# Reading a nanobody interface with a helix-turn-helix regulator

The target is a helix-turn-helix transcriptional regulator from Hyphomonadaceae, possibly one domain of it: MSKKNLPLCPVSRTAFIIGSRWTSEIIRELVDHGPRRFSDFEAALAGIAPNTLSNRLKMLEDHDVISRKIYDTHPPRSEYHLTDKGLKMRPIIDAMRLWGQQSS

The starting binder is a nanobody of 123 residues: QVQLQESGGGLVQPGGSLRLSCAASGDISSIYSFGWYRQAPGHQRELVAVKYEGGLELYTESVKGRFTISRDNARKMVYLQMNSLKPEDTAVYYCNALDVRRGRSGIIFYRYWGQGTQVTVSS

Modelled complex:
């Protein structure tokens, strides 16, 4: 059975996208700061391996949560942006934030 | 461009009430969410309440049932009604707006903050 077959449970469908380590924090960076470069994620997510970050960004692109834009500069620069679909995850990130604020 | 200015803070006894106001200037037609954050000395700034364009409201647990966020588009105002205030609510309160616009390749975010208003709850 392919892992691309999404579960019937809505929570499980969401967890399929954001359930890997770092993924919710990548989305948090975008909802908090707007467009970000790869190096911005590296700085914000201390300890993430570049290959792990690359794989997470690829997965989010594949699910249409983010998009990559390449600017024609010298050197060329790419930025990651939330899509319309990705923006709808903002209340989820805010709920995680509110829950986390309770931890003492 | 949006500019935000908070008012309504002050000193109040425990159990009292305050209403914070946030006056917005500029074009607010594309504002996706308004929020209130607070920061106490020695603590990180925390989200208190947020209201999205679709009407969904989220609150931090410690203020549920006591605080209410509201928005008056005609007057370009956002409010935080704070009832049953506790000493733990003492902080600088900041209004925040997220303006979301469509660009050619995605969504462009403009985030605005007010200067803050002090709330002090002292017995």
């Amino acid at each position: 059975m392919s892992k691309k077959n999404l579960p019937l449970c809505p929570v499980s469908r969401t967890a399929f996208i954001i359930g890997s380590r770092w993924t919710s924090e990548i989305i948090r960076e975008l909802v908090d700061h707007g467009p970000r470069r790869f190096s911005d994620f590296e700085a914000a997510l201390a300890g993430i391996a570049p290959n792990t970050l690359s794989n997470r960004l690829k997965m989010l692109e594949d699910h249409d949560v983010i998009s990559r834009k390449i600017y024609d500069t010298h050197p060329p620069r790419s930025e990651y942006h939330l899509t319309d679909k990705g923006l709808k995850m903002r209340p989820i990130i805010d709920a995680m934030r509110l829950w986390g604020q309770q931890s003492s | 461009q949006v500019q935000l200015q908070e008012s309504g803070g002050g000193l109040v006894q425990p159990g009292g009430s305050l209403r914070l106001s946030c006056a917005a200037s500029g074009d607010i037609s594309s504002i996706y969410s308004f929020g209130w954050y607070r920061q106490a000395p020695g603590h990180q700034r925390e989200l208190v309440a947020v209201k999205y364009e679709g009407g969904l409201e989220l609150y931090t647990e410690s203020v549920k049932g006591r605080f209410t966020i509201s928005r008056d588009n005609a007057r370009k105002m956002v409010y935080l009604q704070m009832n049953s205030l506790k000493p733990e609510d003492t902080a600088v309160y900041y209004c925040n707006a997220l303006d979301v616009r469509r660009g050619r390749s995605g969504i462009i975010f403009y985030r605005y903050w007010g200067q803050g208003t002090q709330v002090t709850v002292s017995s």

The target's site includes a helical stretch from Asp84 to Gln102, helical residues Val31 to His33, strand residues Lys69, His81 and Leu82, and loop residues Gly34, Pro35 and Thr83. Numbering runs sequentially along each chain, without an antibody scheme.

All structures and binding effects here are computational predictions, with no experimental measurements behind them. Each design makes one change to the reference, the best binder so far.

## CDR2 and the helical face

What does Leu56→Phe do in the binder's CDR2?

Prediction: The design is less likely to bind. Leucine rests against the target's Pro91, whereas phenylalanine yields no reliable pose. The larger, rigid ring may not fit there.

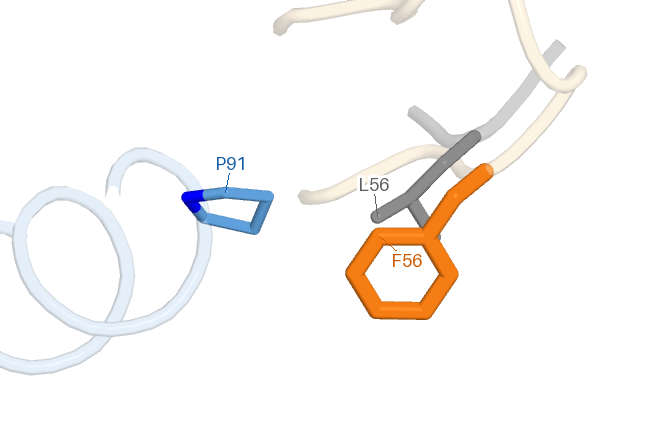
Leu56→Phe beside the target's Pro91, with the old side chain gray, the new one orange and target residues blue. Throughout, dashed lines are the polar contacts of just the one model drawn; a bond that most other predictions lack is treated as absent in the text.

Can nearby Leu58 give up its side chain, as in Leu58→Gly?

Prediction: Binding becomes less likely. Leucine covers the target's Pro91, Asp94, Ala95 and Leu98, a largely nonpolar patch. Glycine has nothing to cover it with, and the model cannot place the binder confidently.

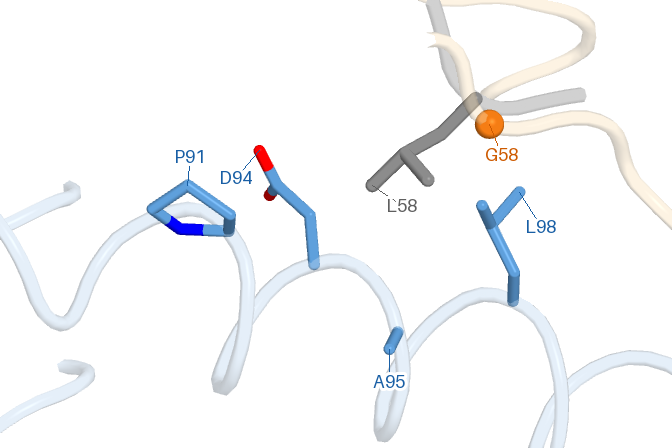
Leu58→Gly with the target's Pro91, Asp94, Ala95 and Leu98.

What about Leu58→Val, which stays hydrophobic?

Prediction: This design is also less likely to bind, and its pose is uncertain. Valine is shorter and branches closer to the backbone, so the patch probably needs leucine's reach as well as its nonpolar character.

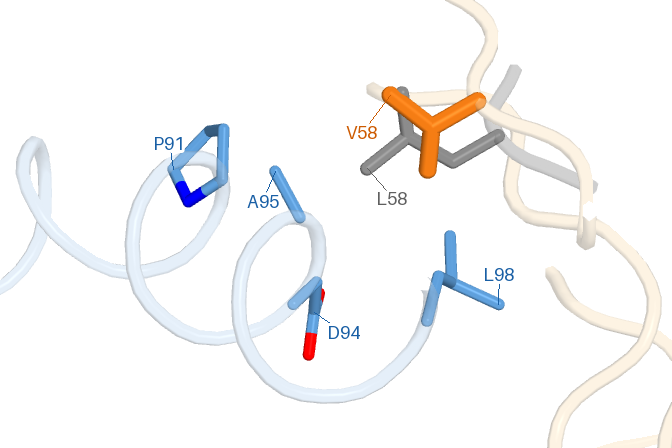
Leu58→Val with the target's Pro91, Asp94, Ala95 and Leu98.

## The surroundings of the target's Arg90

How does Arg111→His in CDR3 fare?

Prediction: The chance of binding is about the same. Arginine puts a positive charge near the target's Arg90, while histidine hydrogen-bonds to the backbone of the target's Val31 and Asp32. The exchange looks favorable but brings no clear gain.

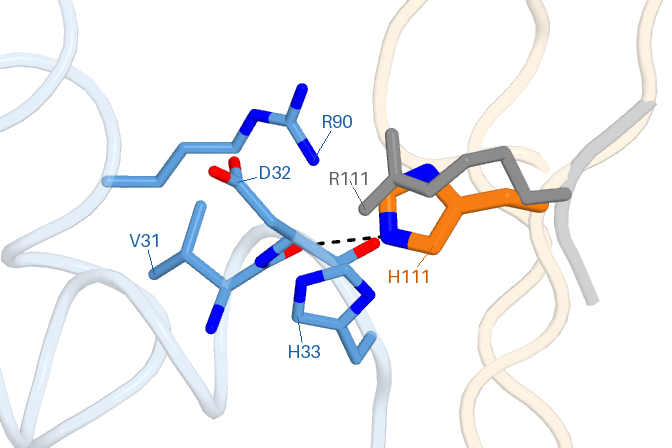
Arg111→His with the target's Val31, Asp32, His33 and Arg90.

Does a larger ring in CDR1, Tyr32→Trp, matter?

Prediction: The model finds binding roughly as likely as before. Tyrosine lies against the target's Leu87 and Arg90. Tryptophan gives no dependable pose, so contacts cannot explain the tie, and tyrosine stays.

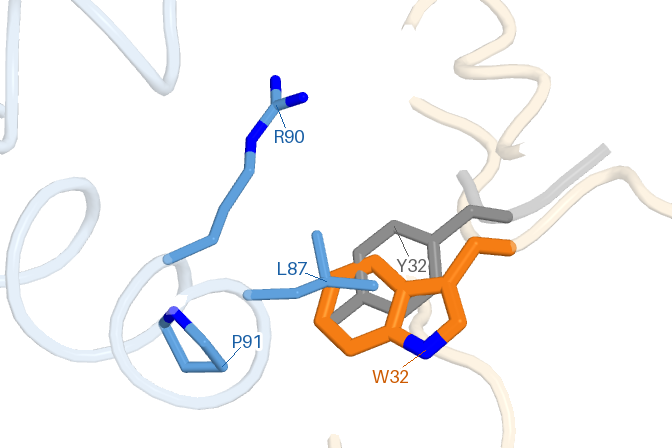
Tyr32→Trp with the target's Leu87, Arg90 and Pro91.

## The CDR3 loop and CDR2's tyrosine

What comes of adding a polar side chain to CDR3 with Gly106→Gln?

Prediction: The likelihood of binding hardly moves. Glycine has no steady contact, and glutamine only grazes the target's Tyr71 and His81, while the binder's Ile107 loses touch with the target's Leu87. The change is not kept.

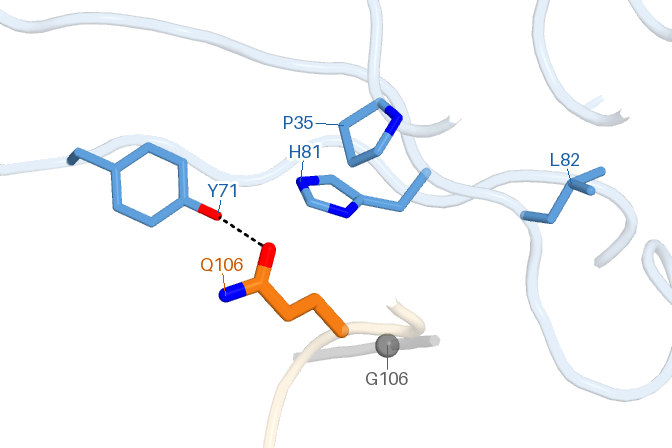
Gly106→Gln with the target's Pro35, Tyr71, His81 and Leu82.

Tyr52→Phe removes a single hydroxyl from CDR2; does the model notice?

Prediction: The binder is less likely to bind. Tyrosine lies against the target's Arg90 and Pro91 and hydrogen-bonds to Asp94. Phenylalanine keeps the ring but yields no trustworthy pose, suggesting that the hydrogen bond helps position the binder.

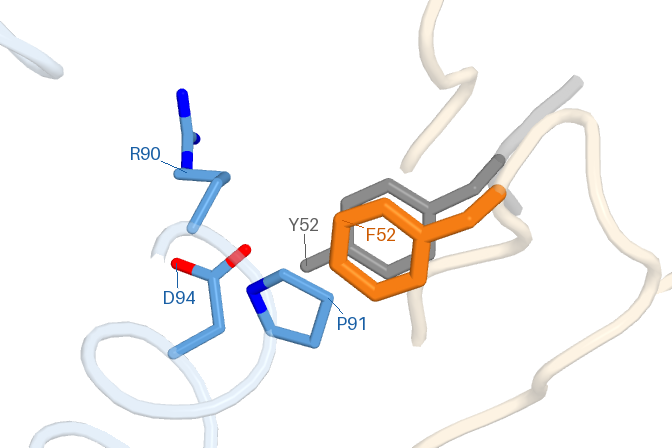
Tyr52→Phe with the target's Arg90, Pro91 and Asp94.

## The base of CDR3

What happens when the binder's Leu98 becomes small and polar, through Leu98→Thr?

Prediction: The design is more likely to bind and becomes the reference. Leucine merely presses against the target's Arg90, whereas threonine hydrogen-bonds to it, and the binder's Ser33 now does too. Polar partners seem to suit this arginine, although the binder's Phe109 loses contact with the target's Gly34.

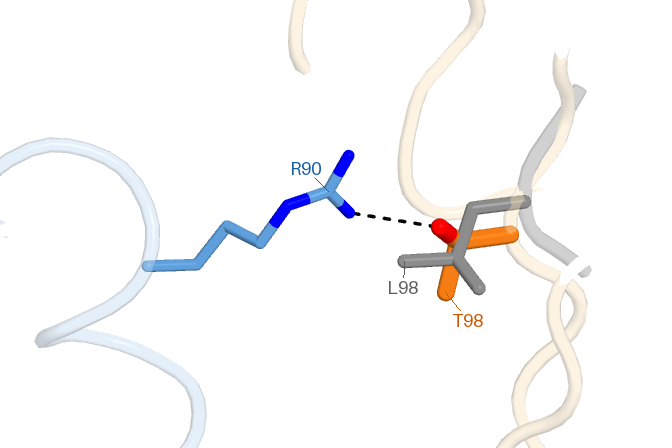
The binder's Leu98→Thr beside the target's Arg90.

With Thr98 in place, what does Phe109→Val do further along CDR3?

Prediction: Binding is far more likely, and this design takes over as the reference. Phenylalanine contacts the target's Val31, Leu82 and Leu87, while valine sits against Gly34. Lost contacts do not explain a gain, but a smaller side chain may let the loop settle more comfortably.

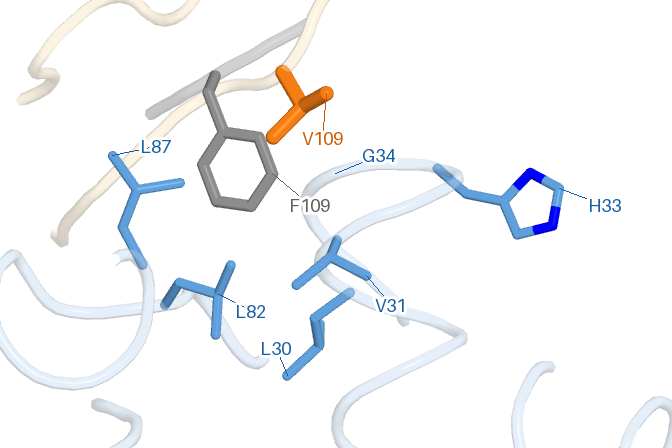
Phe109→Val with the target's Leu30, Val31, His33, Gly34, Leu82 and Leu87.

## The edge of CDR2 and the middle of CDR3

Does trimming a CDR2 ring with Tyr59→Ala have an effect?

Prediction: The design is about as likely to bind as the reference, which stands. Both residues only brush the target's Leu98. The binder's Leu58 picks up a contact with the target's Ala95, without evident benefit.

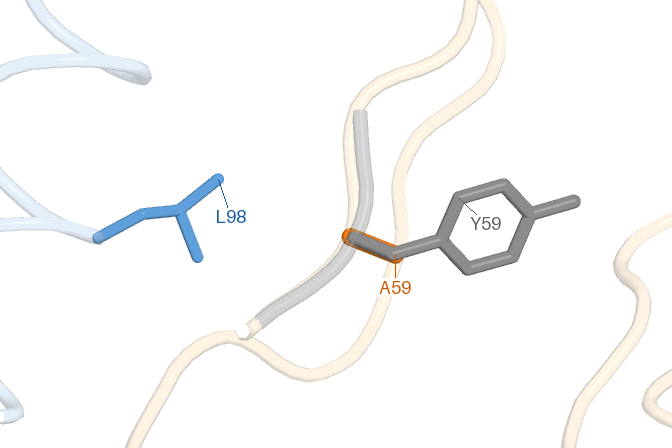
Tyr59→Ala near the target's Leu98.

Can CDR3 trade one hydrophobic residue for another, with Ile107→Met?

Prediction: The chance of binding falls. Both residues form a backbone-to-backbone hydrogen bond with the target's Leu82, but side-chain packing shifts from Leu82 and Thr83 to Asp84 and Leu87. Flexible methionine may fill this spot less snugly than branched isoleucine.

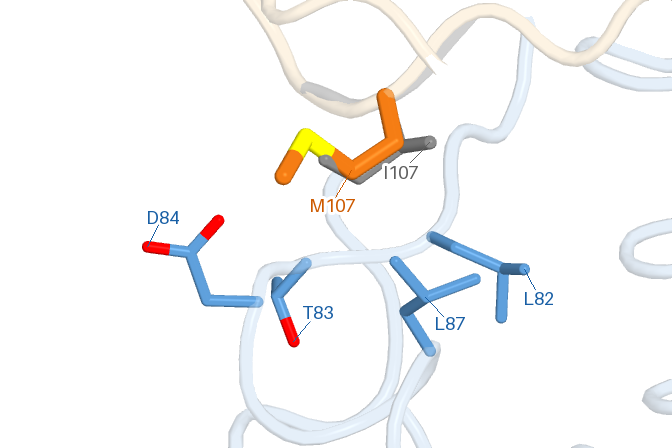
Ile107→Met with the target's Leu82, Thr83, Asp84 and Leu87.

And if position 59 grows instead, through Tyr59→Trp?

Prediction: Binding is no more or less likely to any clear degree. Tryptophan also just skims the target's Leu98, and the binder's Leu58 again gains the target's Ala95. Size seems unimportant here, and tyrosine remains.

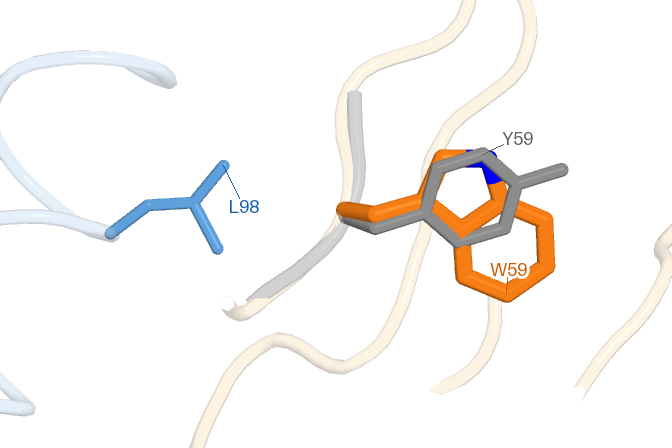
Tyr59→Trp near the target's Leu98.

## CDR3 from flank to tip

How does a nonpolar residue fare at position 111, with Arg111→Ile?

Prediction: By the model, the design is more likely to bind, making it the new reference. By now arginine has a salt bridge to the target's Asp32 but still lies near the like-charged Arg90. Isoleucine packs against the target's Asp32 and His33. The loop also shifts: the binder's Ser105 loses contacts with the target's Ser67 and Lys69, and the binder's Ile107 loses its backbone bond to Leu82. Since histidine brought no gain in an earlier reference, nonpolar packing may matter beyond removing the charge.

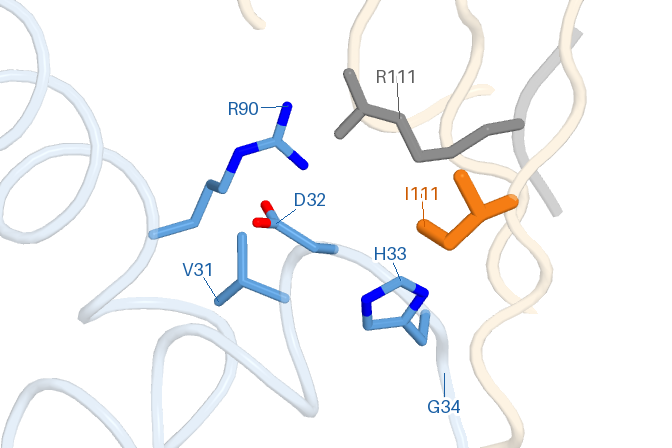
Arg111→Ile with the target's Val31, Asp32, His33, Gly34 and Arg90.

In this new setting, what does restoring the ring with Val109→Phe do?

Prediction: The design is far less likely to bind. Valine now only lightly touches the target's Gly34, Pro35, Leu82 and Leu87, whereas phenylalanine presses on Leu82 and Leu87. Both directions of the swap favor valine, so the ring's bulk is probably a burden despite its firmer contacts.

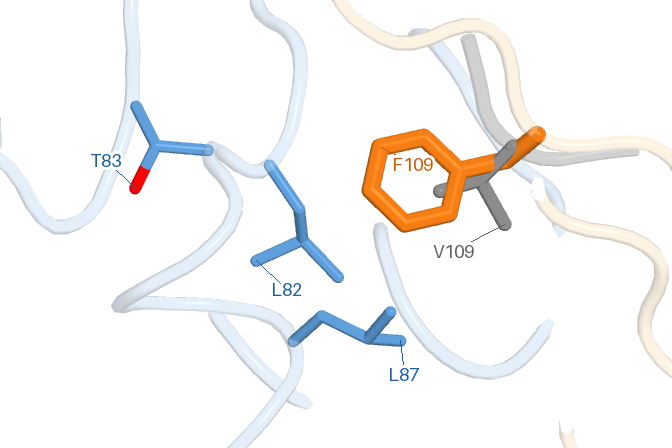
Val109→Phe with the target's Leu82, Thr83 and Leu87.

What does Ser105→Tyr do near the tip of CDR3?

Prediction: Binding becomes less likely. Serine has a faint contact with the target's Lys69, and tyrosine has no steady partner. So small a loss explains little, though the ring might disturb the loop's shape.

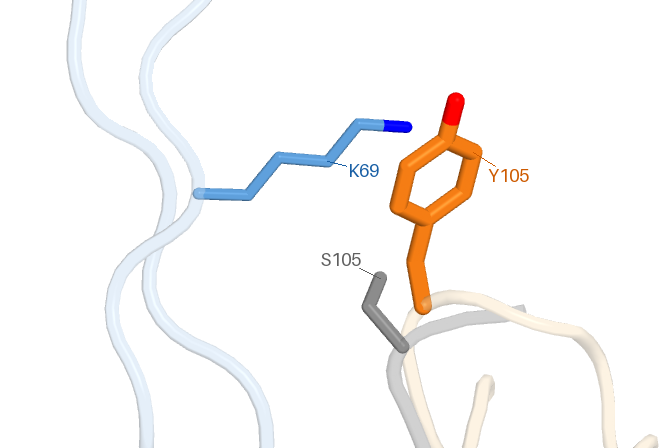
Ser105→Tyr near the target's Lys69.

How does the loop respond to the shortening in Ile107→Ala?

Prediction: The model rates it less likely to bind. In this reference, isoleucine packs against the target's Leu82, Thr83, Asp84 and Leu87, with a backbone hydrogen bond to Lys69. Alanine scarcely reaches Leu82 and Asp84, presumably leaving the patch underfilled.

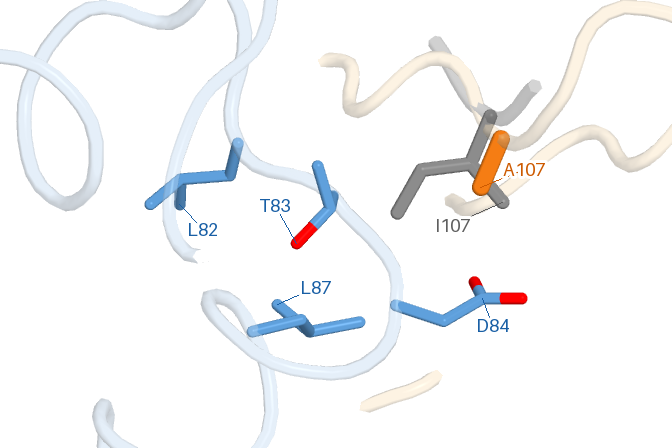
Ile107→Ala with the target's Leu82, Thr83, Asp84 and Leu87.

What follows from putting a ring elsewhere in CDR3, with Gly103→Tyr?

Prediction: The likelihood of binding is essentially unchanged. Neither residue makes steady contact with the target, so this position probably has room to spare. Glycine stays.

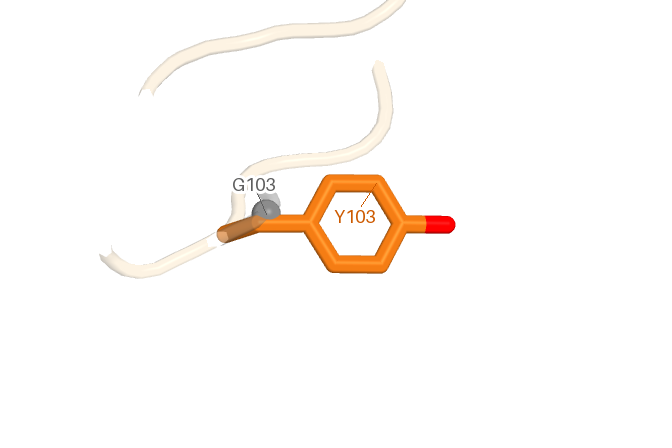
Gly103→Tyr, with no target residue close enough to be drawn.

What if position 107 has no side chain, as in Ile107→Gly?

Prediction: Binding is much less likely. Of isoleucine's contacts, only a trace with the target's Asp84 survives. The binder's Val100 loses the target's Leu87, although Val109 gains it. The loss exceeds alanine's, plausibly because glycine both empties the patch and loosens the loop.

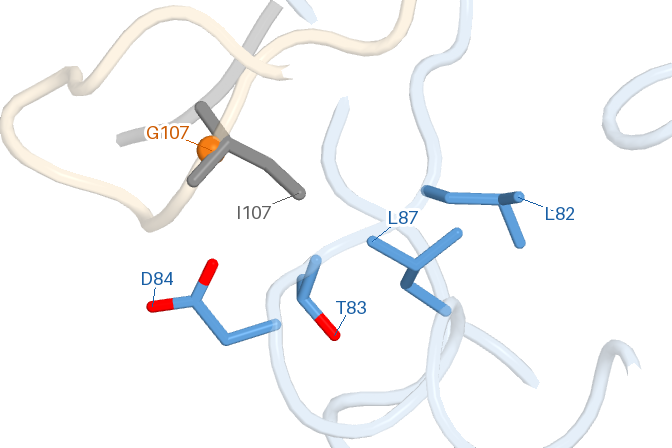
Ile107→Gly with the target's Leu82, Thr83, Asp84 and Leu87.

## The rim of CDR2

Does a negative charge, from Tyr59→Asp, make a difference?

Prediction: This design is about as likely to bind as the reference and is not kept. Aspartate, like tyrosine, barely reaches the target's Leu98, which fits a position at the margin of the interface.

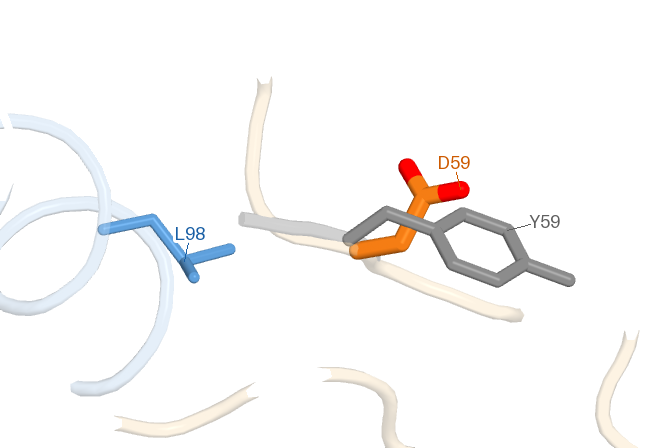
Tyr59→Asp near the target's Leu98.

## What this target wants from a binder

The best design carries Leu98→Thr/Phe109→Val/Arg111→Ile. By the model, it is far more likely to bind than the start, and its interface is predicted with confidence.

Its sequence is: QVQLQESGGGLVQPGGSLRLSCAASGDISSIYSFGWYRQAPGHQRELVAVKYEGGLELYTESVKGRFTISRDNARKMVYLQMNSLKPEDTAVYYCNATDVRRGRSGIIVYIYWGQGTQVTVSS

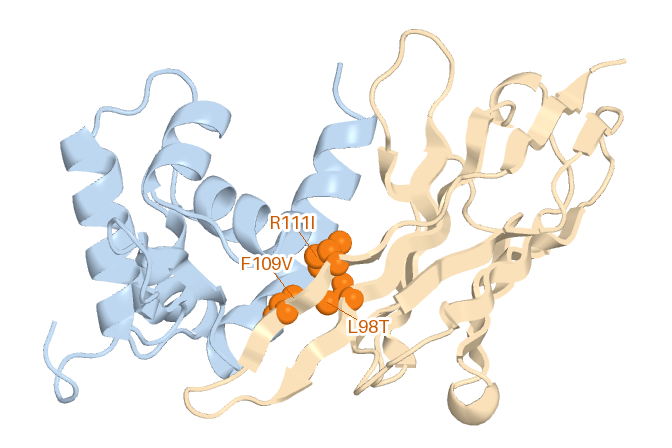
The whole final complex, with the target pale blue, the binder pale orange and side chains that differ from the start as orange spheres.

Along the target's helical face, the predictions favor leucines at binder positions 56 and 58, and Tyr52 with its hydroxyl bonded to the target's Asp94. The target's Arg90 appears to prefer a small hydrogen-bonding partner, the binder's Thr98, with Tyr32 lying alongside.

In CDR3, they favor branched nonpolar side chains: Ile107 against the target's Leu82, Thr83, Asp84 and Leu87, a compact Val109, and Ile111 against the target's Asp32 and His33.

Other modelled contacts go untested. The binder's Val100 meets the target's Leu87, its Arg102 forms a salt bridge with Asp84, and framework residues Glu46, Leu47 and Thr60 engage the helix around Gln101.

The predictions argue against phenylalanine at binder positions 52, 56 and 109, tyrosine at 105, shortening Leu58, and making Ile107 smaller or more flexible. Positions 59, 103 and 106 tolerate the changes tried but offer no predicted gain.